A single tryptophan marks the target's sequence, lying in a helical region among other aromatic, aliphatic and basic side chains. The target was a bacterial DUF507 family protein, or possibly one domain of it, and the binder was a nanobody. None of the nanobodies was made or assayed, so all structures and effects on binding are computed predictions.

Target sequence: MDSIKDIVLDIFRRYAYGAPEDIIDRIERTAGLELDAVTPENAEPFLEAVRVELSAVMEGWKATFVTGVLRQLINKRINV

Starting nanobody: EVQLVESGGGLVQAGGSLRLSCVASGIDANLDLMAWYRQPPGNERDWVATIFGGNTFYADSVKGRFTVSRDNAKNTLYLQMNSLEPEDTATYYCWDELDNIWGQGTLVTVSS

Backbone model:
Amino acid sequence: MDSIKDIVLDIFRRYAYGAPEDIIDRIERTAGLELDAVTPENAEPFLEAVRVELSAVMEGWKATFVTGVLRQLINKRINV
Amino acid sequence: EVQLVESGGGLVQAGGSLRLSCVASGIDANLDLMAWYRQPPGNERDWVATIFGGNTFYADSVKGRFTVSRDNAKNTLYLQMNSLEPEDTATYYCWDELDNIWGQGTLVTVSS
């Protein structure tokens, strides 16, 4: 149950509380990529979209933190 | 394997202070993303604070009262808790998020 989708949702629930309810939809539009289609190989455009969209609704350091955590967790799955 | 051991819990009166320690052991542990959680009696674990790289992040309920720090030479994460309130009563856990390893917890009881 540790899909990239599950990782993203868990991290958002934990650290991106206060973001708009449609934040995932905004990120998908910005990335041109649905959350269900994210893979380790195409994750960087999605992560950039995360950083951009969260920066618009929260402090920049928080957006960078969430993006960095996601990158680290996704990279750990690749390097297993 | 990485192991985490918390200590420093105990009984303290409201308004008091405690410092919790979380000692990590294990070769090649990646401690770059560490967190404190707490589980009040009969409740779910709640996020308290996170340290990632050189940045710290706090739940609103503890901001200004709790401080996370790390001593890399000792592989130890600290939680300094000041101005303690009865609602801070909980078992406090440290979590190595990248390795998904939890400590055993240390009980903090704050009396009125």

Residues were numbered sequentially along each chain, without an antibody numbering scheme. Each mutant was built on the incumbent, the best design up to that point, and compared with it. The first incumbent was the starting nanobody, which could not be placed on the target with confidence.

F52N, in CDR2 of the binder, gave a predicted loss of binding. It exchanged a large aromatic ring for a small polar amide. Neither the mutant nor the starting design docked reliably, so no particular contact could account for the difference, and the mutation was set aside.

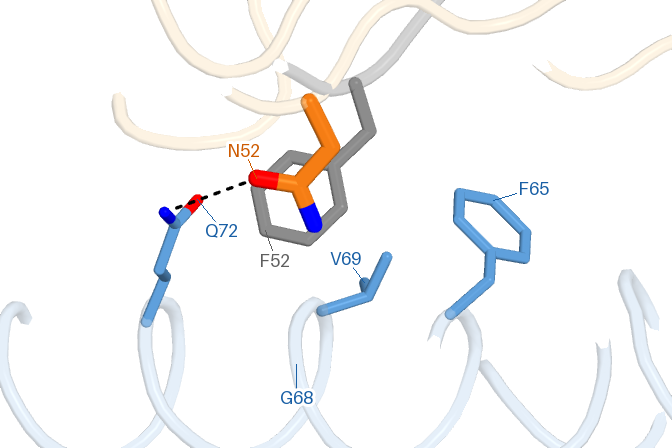
F52N beside target F65, G68, V69 and Q72, with the old side chain in gray, the new one in orange and target residues in blue. Each close-up shows one of several predicted models, with close polar atoms joined by dashes; only those that persist from model to model count as bonds in the text.

T50I, also in CDR2, was predicted to weaken binding. Isoleucine kept the branched shape of threonine but replaced the hydroxyl with hydrocarbon, removing the side chain's capacity for hydrogen bonds. The binding mode remained uncertain, and T50 was retained.

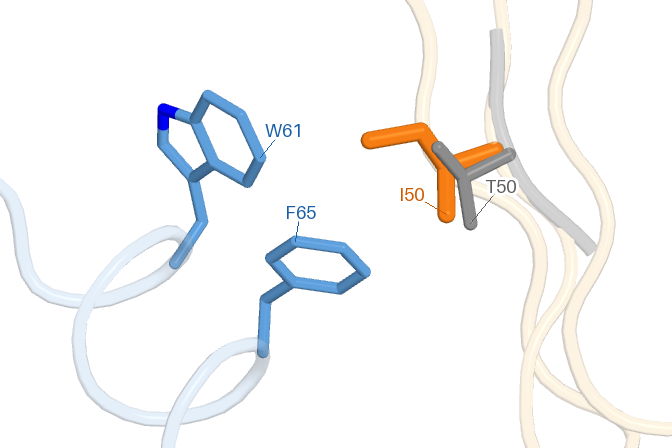
T50I near target W61 and F65, with the old binder laid onto the new pose.

The CDR3 mutant L98M was less likely to bind, by the model. Methionine is about as large as leucine but unbranched and more flexible. With no dependable complex for either design, contacts offered no explanation, and the leucine stayed.

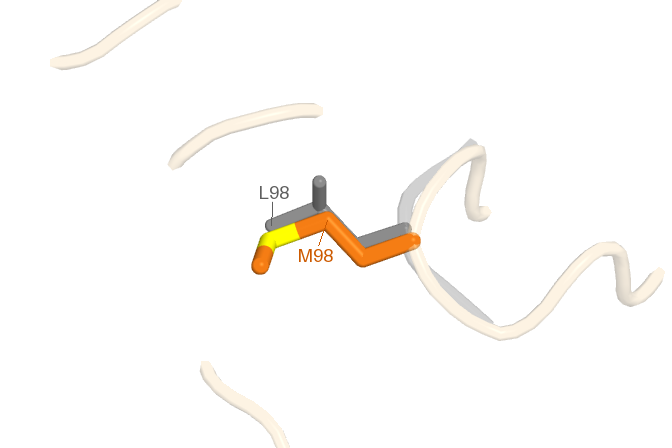
L98M, with the old binder laid onto the new pose and no target residue close enough to be drawn.

With F52R, predicted affinity decreased. A long, positively charged side chain took the place of the CDR2 phenylalanine without giving the nanobody a well-defined position on the target. The starting design remained the incumbent.

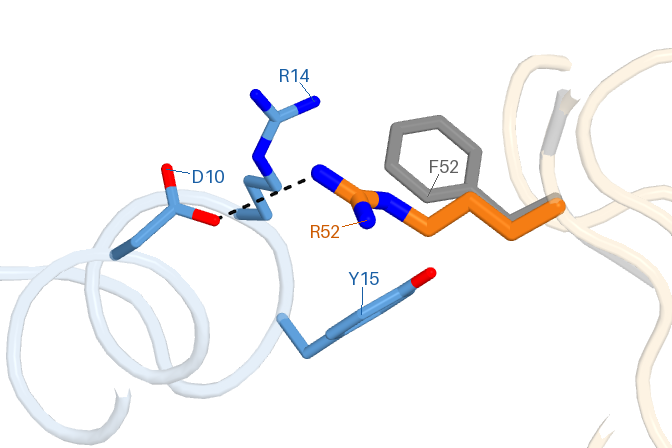
F52R near target D10, R14 and Y15, with the old binder laid onto the new pose.

F57G was expected to be a weaker binder. Glycine removed this CDR2 side chain altogether, which would leave less nonpolar surface to bury and allow more backbone motion. Either effect could have contributed, but the placement was too uncertain to tell, and the mutation was dropped.

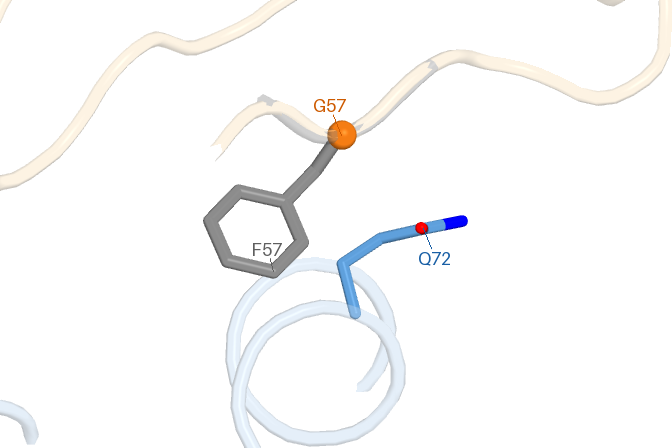
F57G near target Q72, with the old binder laid onto the new pose.

T50R produced a predicted loss. Arginine and isoleucine differ sharply in polarity but are both larger than threonine, so the two results together suggested that position 50 had little room to spare. That inference lacked structural support, since the docking was still unresolved. The threonine was kept.

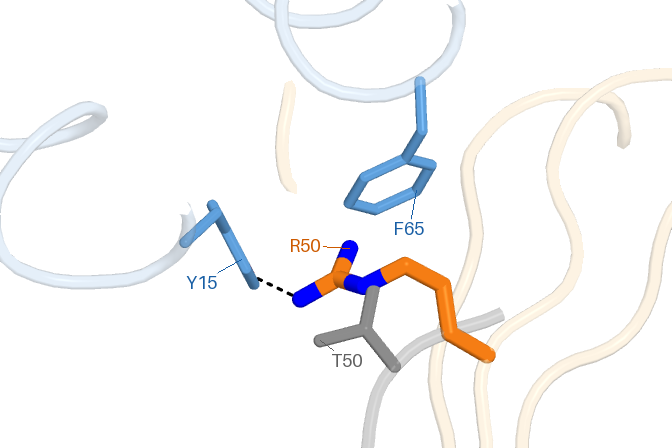
T50R beside target Y15 and F65.

For D99W, in CDR3, the model indicated a lower likelihood of binding. The mutation traded a small acidic side chain for a bulky indole. The added aromatic surface did not settle the nanobody at any site, and the aspartate was retained.

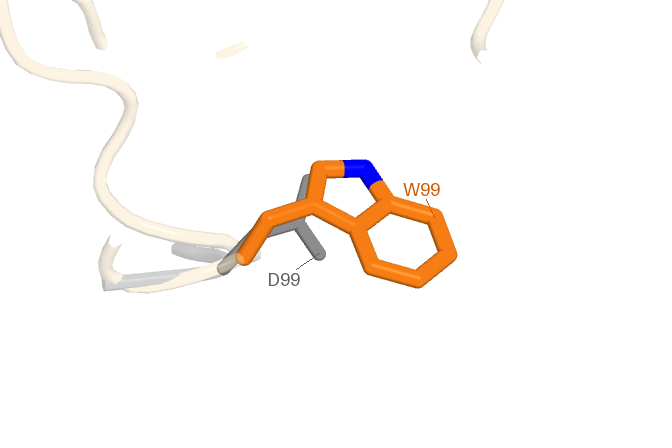
D99W, with the old binder laid onto the new pose and no target residue near enough to be shown.

Y58T, in CDR2, was predicted to strengthen binding. The nanobody now adopted a credible pose, with its CDRs against the target's helices, yet the new threonine itself made no consistent contact with them. The effect was presumably indirect, perhaps through the conformation of the loop, as the residue's own contacts did not explain it. Y58T became the incumbent.

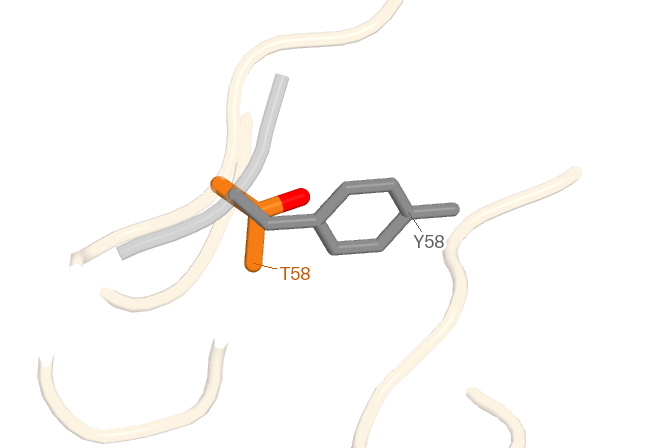
Y58T, with no target residue close enough to be drawn.

The CDR1 mutation D32W caused a large predicted loss. In the incumbent, the aspartate had only grazed target Q72, whereas with tryptophan the complex could no longer be modelled reliably. A lightly engaged position was therefore not necessarily a vacant one: the indole may have been too large for the gap, or poorly matched to the polar glutamine. D32 stayed.

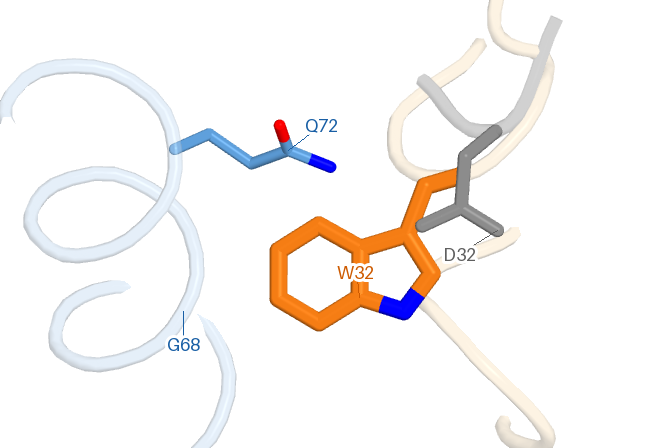
D32W beside target G68 and Q72.

Predicted affinity decreased with L33I, also in CDR1. Leucine had rested against target V69 and L73, while isoleucine kept V69 but met Q72 in place of L73. Moving the branch closer to the backbone apparently exchanged a well-matched hydrophobic partner for a polar one. The two isomers were not interchangeable here, and leucine was kept.

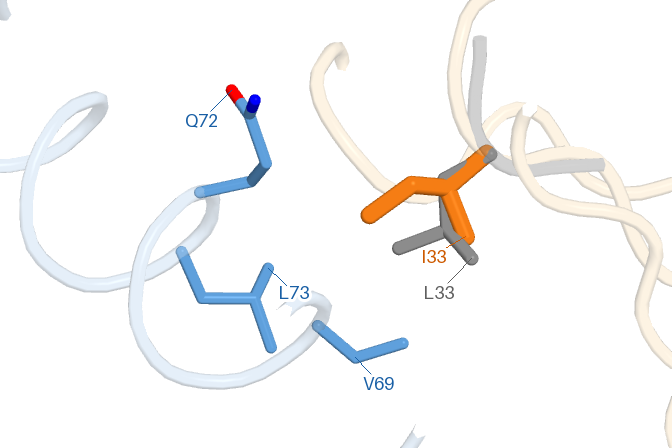
L33I beside target V69, Q72 and L73.

F57M was expected to be a stronger binder. The phenylalanine had lain against target Y15, W61, K62 and F65, and methionine touched the same residues, so the gain did not come from new partners. A flexible thioether chain may have fitted among these aromatic rings more comfortably than a rigid phenyl group, while still providing the nonpolar bulk that glycine had lacked. The mutation was carried forward, making Y58T/F57M the incumbent.

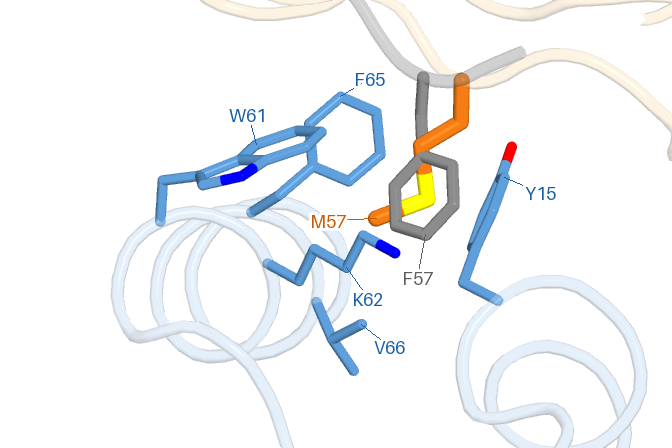
F57M among target Y15, W61, K62, F65 and V66.

T56N left predicted affinity essentially unchanged. Both threonine and asparagine only brushed target W61 and F65, consistent with a CDR2 position at the rim of the interface. In the mutant, binder K63 also came close to the similarly charged target K62, with no evident net cost. The incumbent was retained.

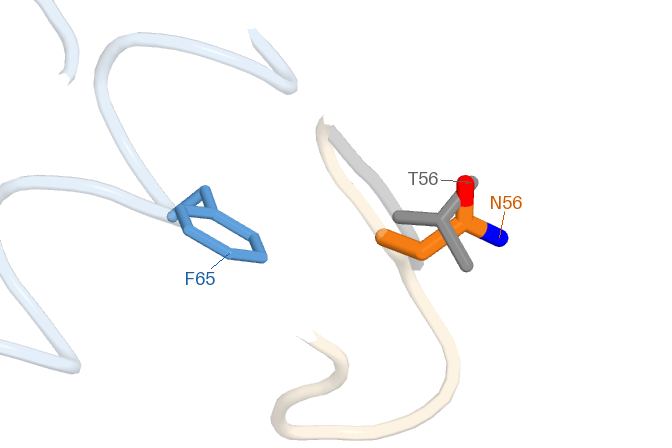
T56N beside target F65.

L33R was predicted to weaken binding severely. The leucine had been in contact with target V69 and L73, and the arginine mutant had no trustworthy pose. A charged guanidinium group would be costly to bury against those aliphatic side chains. Taken with L33I, this suggested that the position needed both the hydrophobicity and the shape of leucine, which stayed in place.

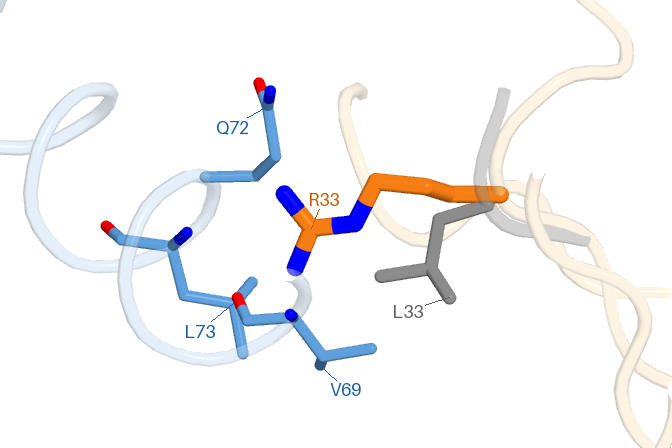
L33R near target V69, Q72 and L73, with the mutant laid onto the earlier design's pose.

The CDR2 mutant N55D was about as likely to bind as the incumbent, by the model. Asparagine had leaned on target W61 and F65, whereas aspartate kept only F65, and binder K63 again approached target K62. Neither the added negative charge nor the lost contact with the tryptophan seemed to matter much. The mutation was not adopted.

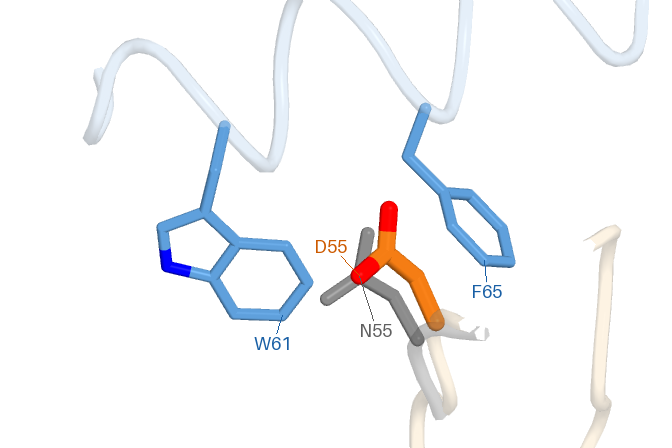
N55D beside target W61 and F65.

With L98E, predicted affinity decreased sharply. The CDR3 leucine had been seated against target Q72 and L73, and after its replacement the nanobody could not be positioned with confidence. Glutamate probably put a charge where nonpolar packing was needed, and the nearby target K76 evidently did not compensate. Methionine had also scored a predicted loss in the starting design, so the shape of leucine may have mattered as well. L98 was retained.

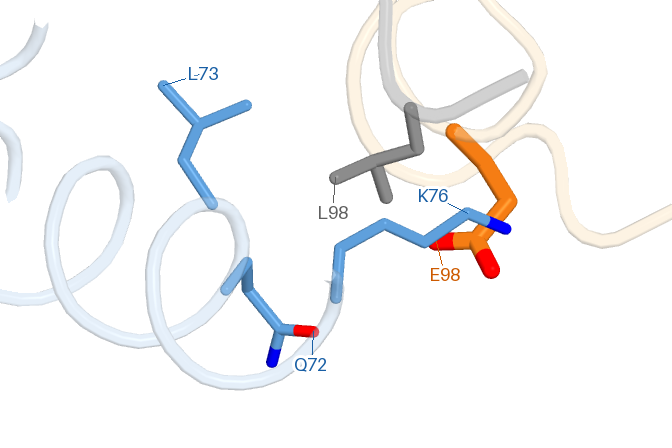
L98E near target Q72, L73 and K76, with the mutant laid onto the earlier design's pose.

The triple mutant F52N/N55L/M57V was expected to be a weaker binder. F52 had covered target F65, G68, V69 and Q72, while N52 touched F65 and V69 and formed a hydrogen bond to Q72. L55 kept target F65 but lost W61, and V57 kept Y15, W61 and F65 but no longer reached K62. Thinner packing along CDR2 may have outweighed the new hydrogen bond, although the loss could not be assigned to any one mutation. None of the three was kept.

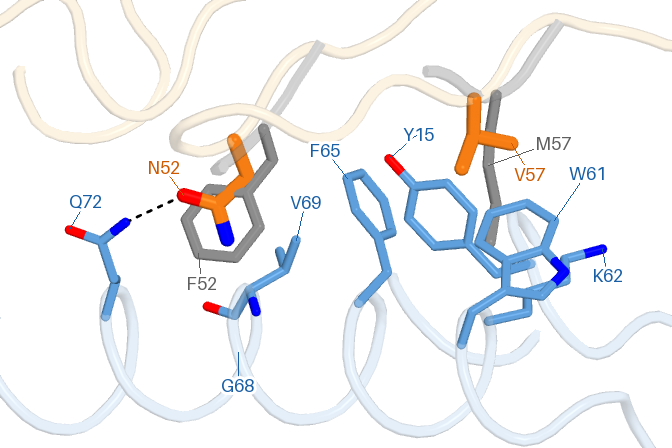
M57V and F52N with target Y15, W61, K62, F65, G68, V69 and Q72.

L31M/F52N/T58Y, which included a return to the original tyrosine at position 58, gave a predicted gain. Neither position 31 in CDR1 nor position 58 made lasting contact with the target, before or after. In place of the broad packing of F52, the asparagine touched target F65 and hydrogen-bonded to Q72 and to the backbone of G68. Glycine leaves a helix backbone accessible, which could suit a short amide.

Elsewhere in this mutant, binder D32 gained a hydrogen bond to target Q72, binder L98 reached target K76, and binder E97 was no longer close to the like-charged target D10. These changes suggested a modest reseating of the interface. F52N had accompanied predicted losses in two other backgrounds, so any benefit from it probably depended on context, and no single mutation could be credited. All three were carried into the new incumbent.

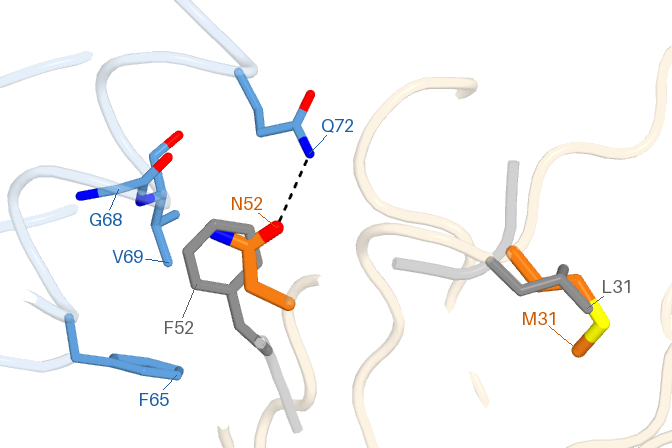
F52N and L31M with target F65, G68, V69 and Q72.

T50I/N55R/E97Y was far less likely to bind, by the model. In the incumbent, T50 had hydrogen-bonded to target Y15 and touched F65, N55 had also touched F65, and E97 in CDR3 had formed a salt bridge with target R14 while resting against L73. The mutant lacked a reliable binding mode. Isoleucine could not supply the hydrogen bond, tyrosine could not supply the salt bridge, and arginine added positive charge facing a site that already carried basic residues. Each was a plausible cause, but their contributions were not separated, and the incumbent stood.

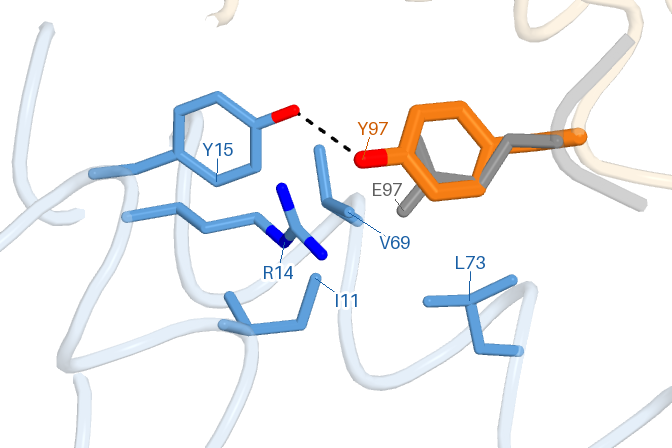
E97Y with target I11, R14, Y15, V69 and L73.

The best design overall was thus the starting nanobody with L31M/F52N/F57M, position 58 having reverted to tyrosine. It was expected to be a much stronger binder than the start, although its interface was modelled with only moderate confidence.

Final nanobody: EVQLVESGGGLVQAGGSLRLSCVASGIDANMDLMAWYRQPPGNERDWVATINGGNTMYADSVKGRFTVSRDNAKNTLYLQMNSLEPEDTATYYCWDELDNIWGQGTLVTVSS

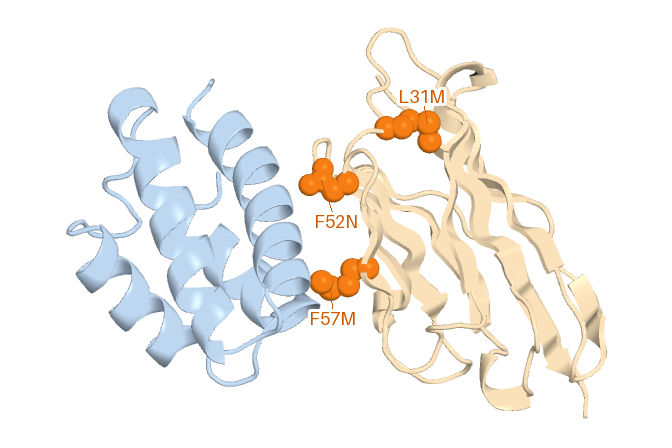
The whole final complex, with the target in pale blue, the binder in pale orange and side chains that differ from the start as orange spheres.

The predictions favored a binder that covered the target's hydrophobic helical surface and paired with the polar groups around it. Target F65 was central, contacted by binder T50, N52, N55 and M57. Position 57 did best with a flexible nonpolar methionine, which also reached target W61 and K62. Leucine was preferred at position 33, against target V69 and L73, and at position 98, against target Q72 and K76.

Among the polar contacts, the favored design used small side chains: T50 to hydrogen-bond with target Y15, D32 with Q72, and, in its final background, N52 with Q72 and the G68 backbone. Acidic CDR3 residues met the basic ones, with E97 forming a salt bridge to target R14 and D99 to K76, which also hydrogen-bonded to the backbone of binder L98. Target R14 was further held by binder W95 and the framework residues Y37 and W47, though these were never varied.

The model tolerated conservative polar changes at positions 55 and 56. It disfavored charge at either leucine, even subtle changes to their shape, bulky replacements at positions 32 and 50, removal of the side chain at 57, and mutants that gave up the acidic residues of CDR3.